# Fitting a nanobody to the CdiI immunity protein of Roseospira

A tyrosine stands out on this target, the CdiI immunity protein domain-containing protein from Roseospira. It offers a binder both an aromatic ring and a hydroxyl group, and it sits on a helix among charged neighbours. The binder is a nanobody, a single antibody domain that makes contact mainly through three loops, CDR1, CDR2 and CDR3. The structures and the effects on binding described here were all predicted by computer, and none was measured in a laboratory.

Target sequence: MAAFPHLDQLFGGYLHQDFDAVHGSFEEAVADFARTDPSRVEPLRQEMTRFLAHYGADADAEYTRRYGGDIALAAPDETAAALFGEIDALLVAAR

Starting nanobody sequence: QVQLQESGGGLVQPGGSLRLSCAASGTPLSSWTKGWYRQAPGKERELVASINVDPLLRYAESVEGRFTISRDNVKNTLYLQMNSLKPEDTAMYYCRDGPTNSWGQGTQVTVSS

Predicted starting complex, target first:
């Protein structure tokens, strides 16, 4: 099984079920991840790209298997690619 | 199965201190986000303090500077050191593991003259 340690850190430590209470918002949780250790921002961005490329059509199912207990893809049209795109934009803005 | 058990609550005078403990099993405290919540009579449960894997420490504004969250990864125990306690800190205090949506049974803290 392919490894994505920075995705694991993001969802386990920041984008978990309590992110709103702890960080105030989804956006601030991502910002806190980036500010706590800026050196992991680029590796995380690369992992999101590799995850989508590796799983292709299976990306949403694999996202849900790994991280759906933390942040679920809520609507039928919500995809891992769209969510990762939003996270990517937030990481760039927090630089 | 995650199990969390709080202890260390009690009755204390204003300005006093207490140290709460949360013994955890089934989850390493160093691996995910853990926290302390409290619920006062007639109020909603609120976050008091949290600690994650990095660690990142976060505190409610009402307790910052007075309370300190910490963990002992060998004993798998989460702590809340509460100093300069005020009557408004009176509440049931709960330990929580966010990723597993787990709560302890709670320990009562009462601050009264």
């Amino acid at each position: 099984m392919a490894a994505f340690p920075h995705l694991d850190q993001l969802f386990g430590g920041y984008l978990h079920q309590d992110f709103d209470a702890v960080h105030g918002s989804f956006e601030e949780a991502v910002a806190d991840f980036a500010r706590t250790d800026p050196s992991r921002v680029e590796p995380l961005r690369q992992e999101m790209t590799r995850f989508l490329a590796h799983y292709g059509a299976d990306a949403d199912a694999e996202y849900t298997r790994r991280y759906g207990g933390d942040i679920a893809l809520a609507a039928p049209d919500e995809t891992a690619a769209a969510l990762f795109g939003e996270i990517d934009a937030l990481l760039v803005a927090a630089r | 199965q995650v199990q969390l058990q709080e202890s260390g609550g009690g009755l204390v005078q204003p300005g006093g201190s207490l140290r709460l403990s949360c013994a955890a099993s089934g989850t390493p405290l160093s691996s995910w986000t853990k926290g302390w919540y409290r619920q006062a009579p007639g109020k909603e449960r609120e976050l008091v303090a949290s600690i994650n894997v990095d660690p990142l420490l976060r505190y409610a504004e009402s307790v910052e500077g007075r309370f300190t969250i910490s963990r002992d990864n060998v004993k798998n125990t989460l702590y809340l050191q509460m100093n300069s306690l005020k009557p408004e800190d009176t509440a049931m205090y709960y330990c929580r593991d966010g990723p597993t949506n787990s709560w302890g049974q709670g320990t009562q803290v009462t601050v009264s003259s």

Residues are numbered sequentially along each chain shown. The distinctive tyrosine is the target's Tyr14. In the starting model, three CDR2 residues of the binder met it: Asn52, Asp54 and Leu56. Asp54 also formed a salt bridge with the target's Arg40, and the binder's Arg58 formed one with the target's Asp32. CDR1 lay over the target's Gly12, Gly13 and His16, while CDR3 faced the loop holding the target's Gln17 and Asp18. This nanobody was the first parent, the design against which the next was compared.

## Gly98Val and Pro99Tyr

Both changes fell in the binder's CDR3, where Gly98 and Pro99 came near the target's Gln17 and Asp18 but made little contact. Computed binding went up, and this design became the parent. Val98 now rested against the target's His16, whereas Tyr99 had no steady contact. The added nonpolar surface of valine may have helped, but the two changes were not separated.

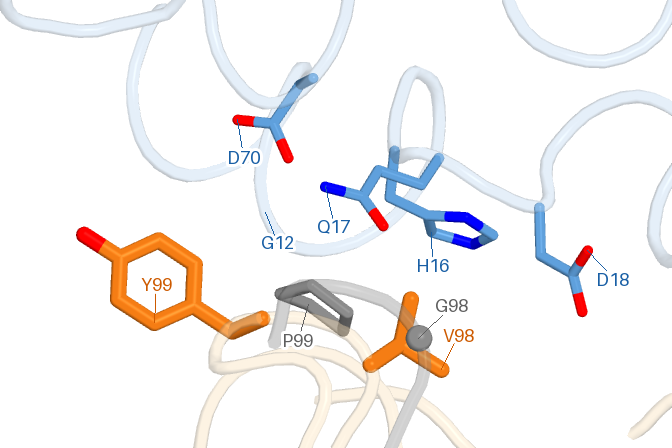
Close-up of Gly98Val and Pro99Tyr, with the old side chains gray, the new ones orange and the target's Gly12, His16, Gln17, Asp18 and Asp70 blue. These views use one predicted model apiece and draw its polar contacts as dashes; the text counts only contacts that most of the models share.

## Asn52Thr, Leu56Phe and Arg58Tyr

These three changes were all in the binder's CDR2. Asn52 hydrogen-bonded to Tyr14 and the backbone of Gly13 on the target, Leu56 lay against the target's Tyr14 and Asp32, and Arg58 paired with Asp32. The modelled interaction became far weaker, so the parent stayed. The model could not place the new side chains reliably. Losing arginine's positive charge opposite Asp32 is one plausible cause, though any of the three could have contributed.

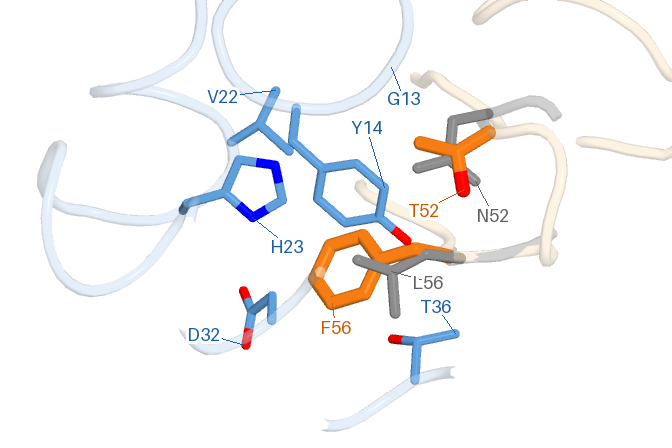
Close-up of Leu56Phe and Asn52Thr with the target's Gly13, Tyr14, Val22, His23, Asp32 and Thr36.

## Asn101Arg

The binder's Asn101, in CDR3, only grazed the target's Gln17. Replacing it with arginine was computed to be strongly favorable, and the change was kept in the new parent. Arg101 hydrogen-bonded to the target's Gln17 and to the backbone of its Gly69, and the binder's Val98 gained contact with the target's Asp18. Arginine's longer, polar side chain probably allowed it to reach partners that asparagine could not.

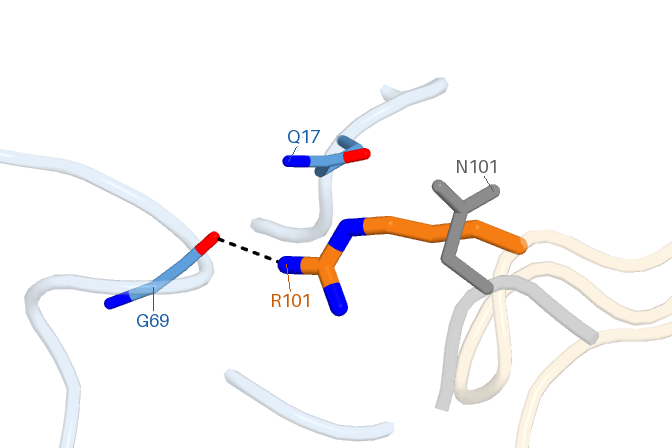
Close-up of Asn101Arg with the target's Gln17 and Gly69.

## Asp54Asn and Leu56Ser

In the binder's CDR2, Asp54 hydrogen-bonded to the target's Tyr14 and paired with its Arg40, while Leu56 covered Tyr14 and Asp32. With both replaced, computed binding dropped sharply, and the parent was unchanged. The new side chains had no dependable placement. Asparagine has no negative charge to offer Arg40, and serine has less nonpolar surface than leucine; either loss could matter.

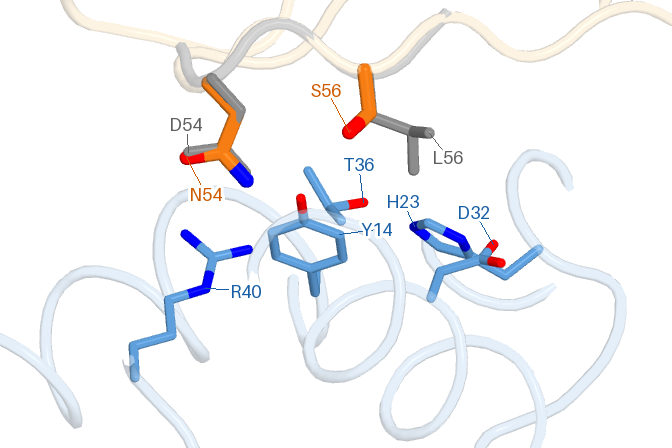
Close-up of Asp54Asn and Leu56Ser, the variant laid onto the earlier design's pose, with the target's Tyr14, His23, Asp32, Thr36 and Arg40.

## Val98Ser

This change returned to the binder's CDR3, where Val98 touched the target's His16 and Asp18. The modelled interaction got weaker, and valine was retained. Ser98 kept both neighbours and even added a hydrogen bond to Asp18, but the binder's Tyr37 lost its own bond to that residue. Serine's smaller nonpolar surface may also have counted against it.

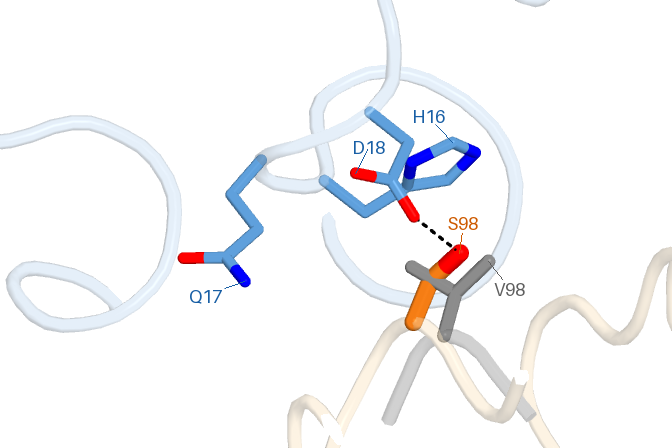
Close-up of Val98Ser with the target's His16, Gln17 and Asp18.

## Thr33Val

The binder's Thr33, in CDR1, hydrogen-bonded to the target's His16 and to the backbone of its Gly13. Valine is similar in size but cannot form those bonds. Even so, computed binding went up, and Val33 entered the parent. It stayed against Gly13 and His16, while the binder's Trp32 gained contact with the target's Asp8 and the backbone of the binder's Val98 bonded to Gln17. A nonpolar side chain may simply suit this close contact better.

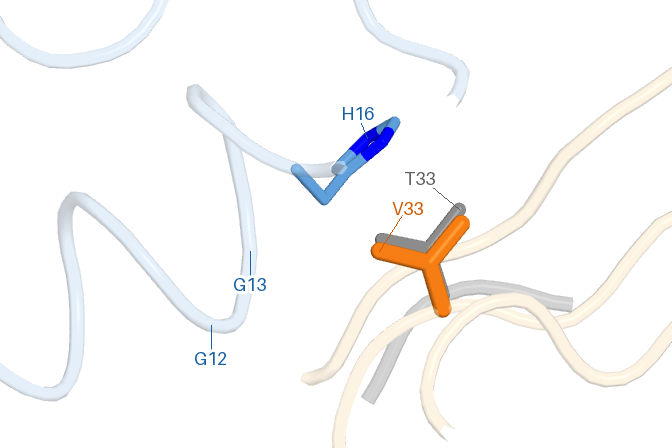
Close-up of Thr33Val with the target's Gly12, Gly13 and His16.

## Arg58Gly

Arg58 in the binder's CDR2 lay on the target's Val22 and formed a salt bridge with its Asp32. Glycine in its place was computed to be highly unfavorable, and the parent stood. Gly58 kept no steady contact with the target. With no side chain, it could supply neither the charge nor the bulk of arginine, which probably explains the drop.

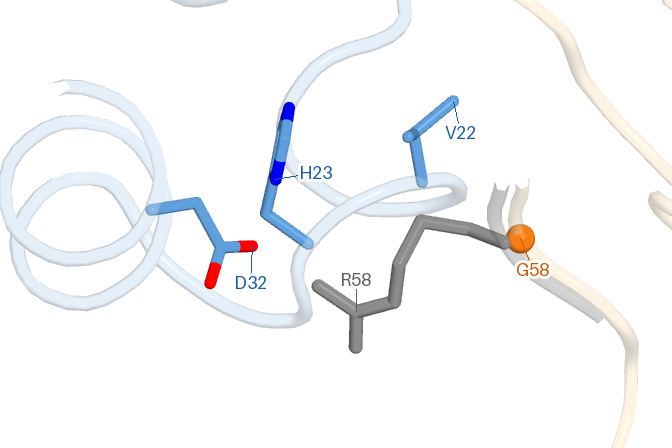
Close-up of Arg58Gly with the target's Val22, His23 and Asp32.

## Ser50Lys

The binder's Ser50, at the start of CDR2, rested on the target's Val22. Lysine there made the modelled interaction much weaker, so serine remained. No reliable position emerged for Lys50. Its long, charged side chain was probably a poor substitute for a small one beside a nonpolar valine.

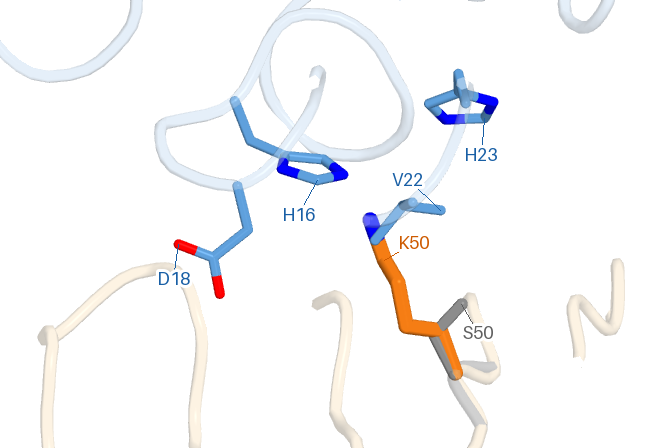
Close-up of Ser50Lys, the variant laid onto the earlier design's pose, with the target's His16, Asp18, Val22 and His23.

## Asp54Glu

This change kept the negative charge of the binder's Asp54, which contacted the target's Tyr14, Thr36 and Arg40, but lengthened the side chain. Computed binding fell steeply, and aspartate stayed in the parent. Glu54 reproduced every one of those contacts, so they do not explain the result. The extra length may have fitted poorly.

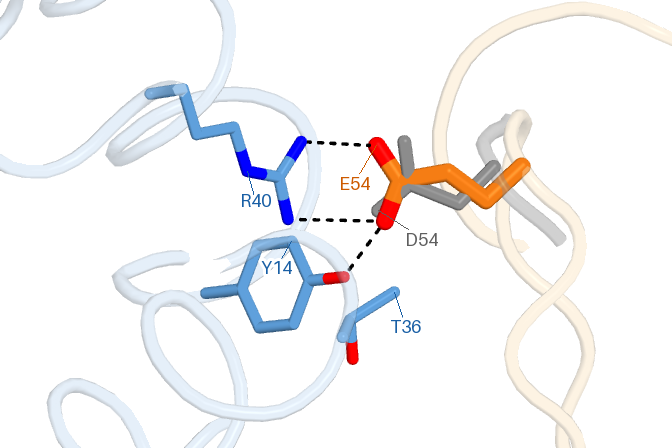
Close-up of Asp54Glu with the target's Tyr14, Thr36 and Arg40.

## Leu56Glu, Arg58Leu and Val98Ser

Here two CDR2 changes joined one in CDR3. On the binder, Leu56 touched the target's Tyr14 and Asp32, Arg58 paired with Asp32, and Val98 met His16 and Asp18. Together the changes were computed to be very unfavorable, and none was adopted. The new contacts could not be read with confidence. Near Asp32, a positive charge had gone and a negative one had arrived, a likely source of repulsion.

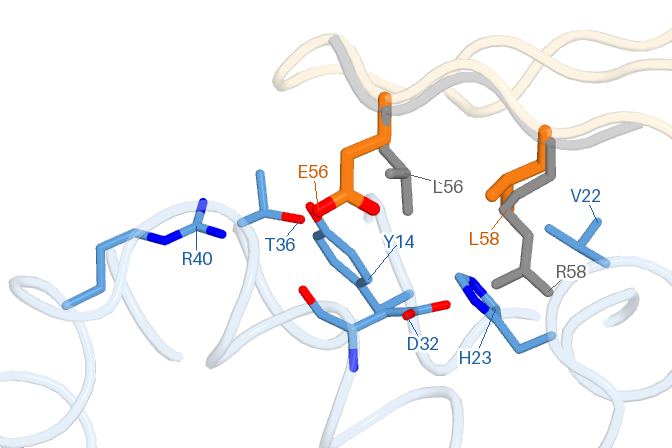
Close-up of Leu56Glu and Arg58Leu, the variant laid onto the earlier design's pose, with the target's Tyr14, Val22, His23, Asp32, Thr36 and Arg40.

## Arg58Phe

Phenylalanine replaced the binder's Arg58, offering bulk to the target's Val22 but no charge to its Asp32. The modelled interaction weakened greatly, and arginine kept its place. Phe58 was not confidently positioned. Bulk alone apparently could not replace the positive charge.

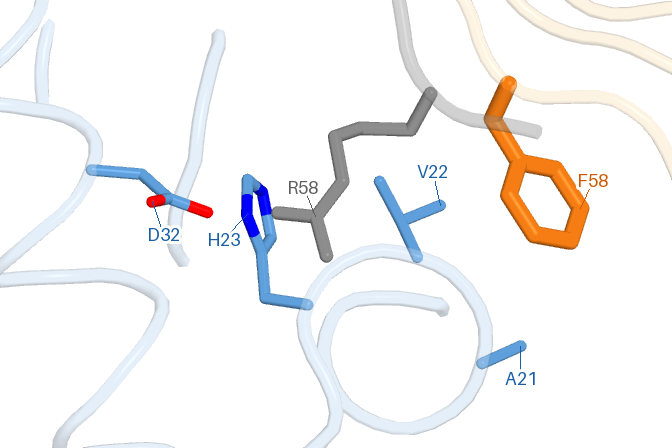
Close-up of Arg58Phe with the target's Ala21, Val22, His23 and Asp32.

## Leu56Val

The binder's Leu56 lay against the target's Tyr14 and Asp32, and valine trimmed it while keeping it nonpolar. Computed binding went down by a large margin, leaving the parent as it was. Val56 still met Tyr14 but touched Thr36 instead of Asp32, and the binder's Val98 lost its backbone bond to Gln17. The shorter side chain probably covered this patch less well.

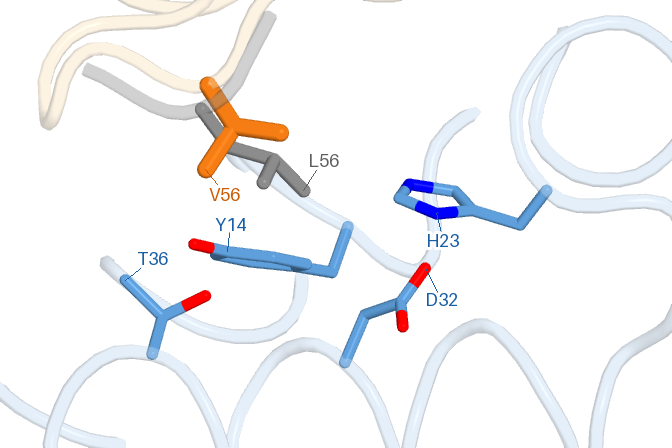
Close-up of Leu56Val with the target's Tyr14, His23, Asp32 and Thr36.

## Asp54Asn

This design tested asparagine alone at the binder's position 54, where aspartate paired with the target's Arg40 and bonded to Tyr14. It was computed to be strongly unfavorable, and the parent kept Asp54. Asn54 had no trustworthy placement. Since asparagine is close to aspartate in size, the missing negative charge is the likeliest reason.

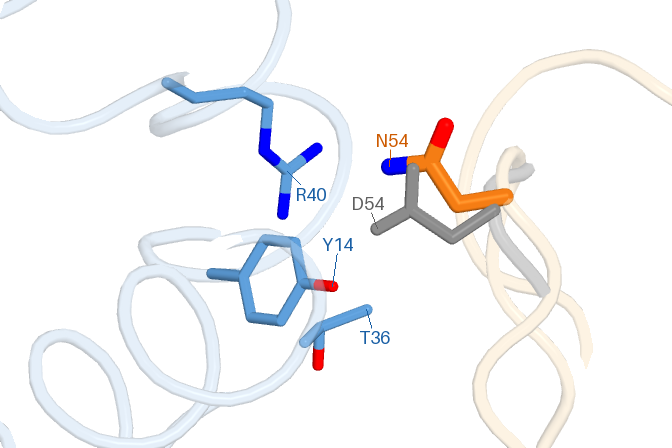
Close-up of Asp54Asn, the variant laid onto the earlier design's pose, with the target's Tyr14, Thr36 and Arg40.

## Asp54Asn and Leu56Asn

Asparagine now replaced both the binder's Asp54, partner of the target's Arg40, and its Leu56, which covered Tyr14 and Asp32. The modelled interaction was again far weaker, and the parent did not change. Neither asparagine settled into a clear position. Asp54Asn had been harmful alone, so the share due to Leu56Asn remains unknown.

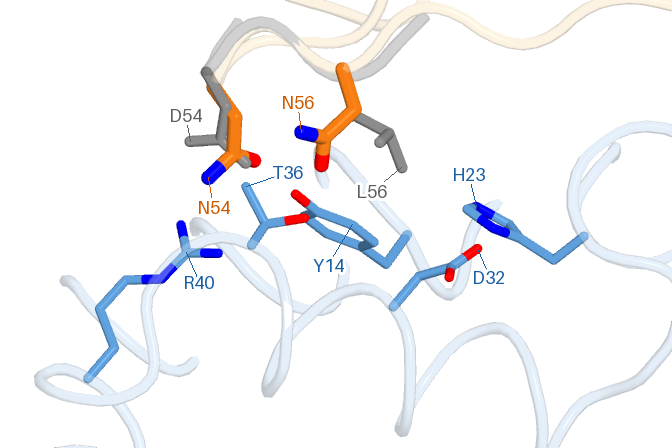
Close-up of Asp54Asn and Leu56Asn, the variant laid onto the earlier design's pose, with the target's Tyr14, His23, Asp32, Thr36 and Arg40.

## Ser50Val and Arg58Leu

Both of these binder residues touched the target's Val22, and Arg58 also paired with Asp32. Making both nonpolar sent computed binding sharply down, and the parent was kept. The model gave no firm position for either new side chain. Loss of the charge facing Asp32 probably contributed, while the effect of Val50 cannot be isolated.

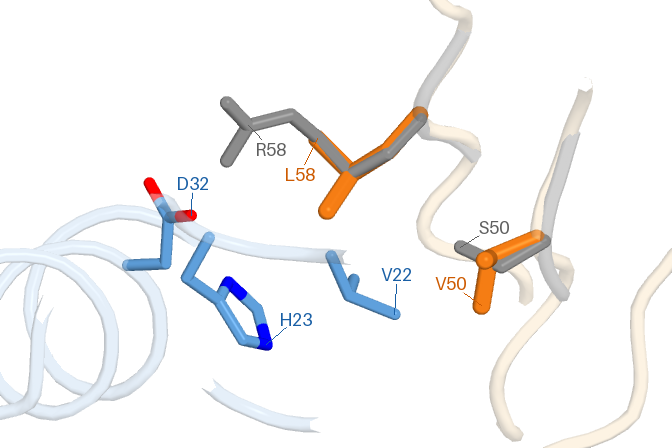
Close-up of Arg58Leu and Ser50Val, the variant laid onto the earlier design's pose, with the target's Val22, His23 and Asp32.

## Trp32Asn, Leu56Phe and Tyr99Pro

These changes touched all three binder loops. Trp32 lay on the target's Asp8 and Gly12, Leu56 on Tyr14 and Asp32, and Tyr99 merely approached Gln17. The modelled interaction got stronger, and all three changes passed into the parent. Asn32 hydrogen-bonded to the backbone of Gly12, Phe56 reached His23 as well as Tyr14 and Asp32, and the binder's Arg58 gained a bond to the backbone of Val22. Pro99 had no steady contact. Phenylalanine's broad aromatic ring may have helped, but credit cannot be divided.

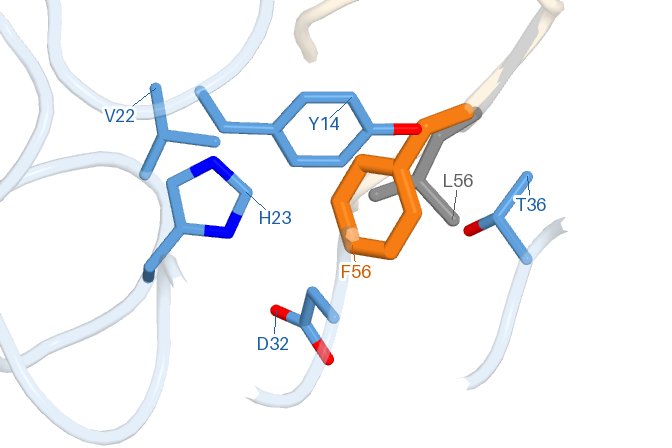
Close-up of Leu56Phe with the target's Tyr14, Val22, His23, Asp32 and Thr36.

## Asn52Leu and Val98Ser

The binder's Asn52 hydrogen-bonded to the backbone of the target's Gly13, and its Val98 touched His16 and Asp18. Replacing both was computed to be very unfavorable, and the parent held. The nanobody was modelled in a different pose, with Leu52 against the target's Phe19, Phe26 and Ile71 and Ser98 bonded to the backbone of Gly24. Leucine cannot make asparagine's side-chain hydrogen bond, which may have loosened the original arrangement.

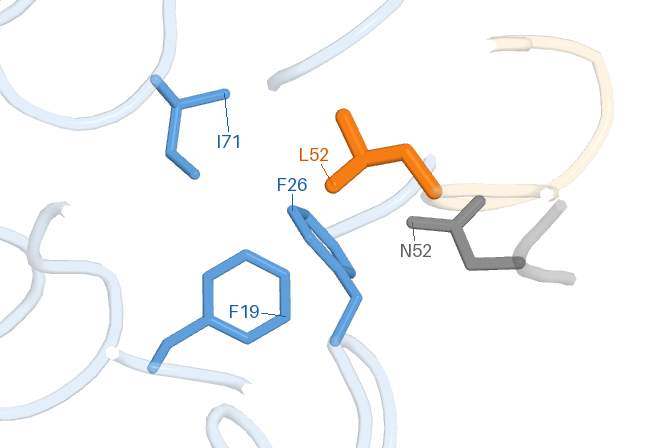
Close-up of Asn52Leu, the old binder laid onto the new pose, with the target's Phe19, Phe26 and Ile71.

## Ser50Glu

Glutamate was placed at the binder's position 50, where serine rested on the target's Val22. Computed binding again fell far, and Ser50 stayed. Glu50 could not be located with confidence. As a larger, charged residue, it was probably ill suited to this nonpolar neighbour.

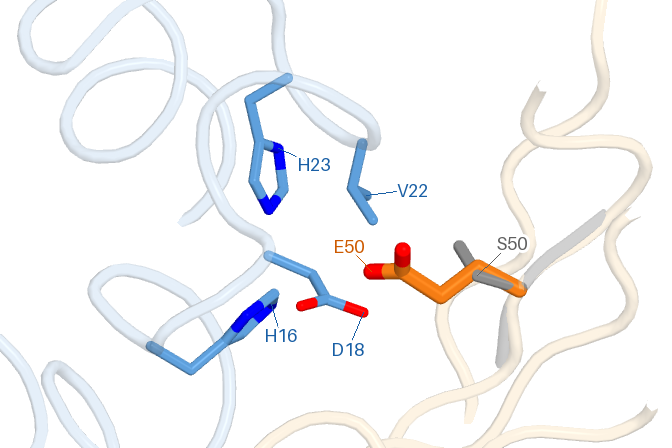
Close-up of Ser50Glu, the variant laid onto the earlier design's pose, with the target's His16, Asp18, Val22 and His23.

## The best design

The overall best was the parent formed by Trp32Asn, Leu56Phe and Tyr99Pro, which also carried Thr33Val, Gly98Val and Asn101Arg. Position 99 had returned to its original proline. Predicted binding was far stronger than for the starting nanobody.

Best nanobody sequence: QVQLQESGGGLVQPGGSLRLSCAASGTPLSSNVKGWYRQAPGKERELVASINVDPFLRYAESVEGRFTISRDNVKNTLYLQMNSLKPEDTAMYYCRDVPTRSWGQGTQVTVSS

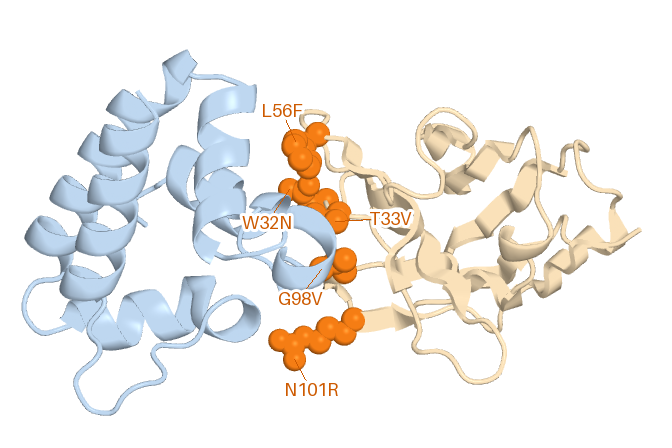
The whole final complex, with the target pale blue, the binder pale orange and the side chains that differ from the start shown as orange spheres.

## What this target wants from a binder

The predictions favored a CDR2 that matched the target's charges. Binder position 58 called for arginine, facing Asp32 and Val22: glycine and phenylalanine each failed alone, and leucine and tyrosine appeared only in failed combinations. Position 54 called for aspartate, facing Tyr14 and Arg40. Both its charge and its length seemed to matter, since asparagine and glutamate each failed.

Between them, position 56 favored a large nonpolar side chain against Tyr14. Valine was too little, and phenylalanine succeeded in one combination but not in another that also altered positions 52 and 58. Position 50 favored small serine over lysine or glutamate; valine was tried only alongside the loss of Arg58. Asparagine at position 52 is best kept, though its replacements were never tested alone.

Around the target's Gly13 and His16, the predictions favored valine at binder position 33, and valine over serine at position 98. Arginine at position 101, reaching Gln17 and Gly69, brought the clearest single gain. Asparagine at position 32 suited Gly12, but only as part of a group of changes. Above all, the predictions advised against removing the charges that face Asp32 and Arg40, and against putting a long charged side chain beside Val22 at position 50.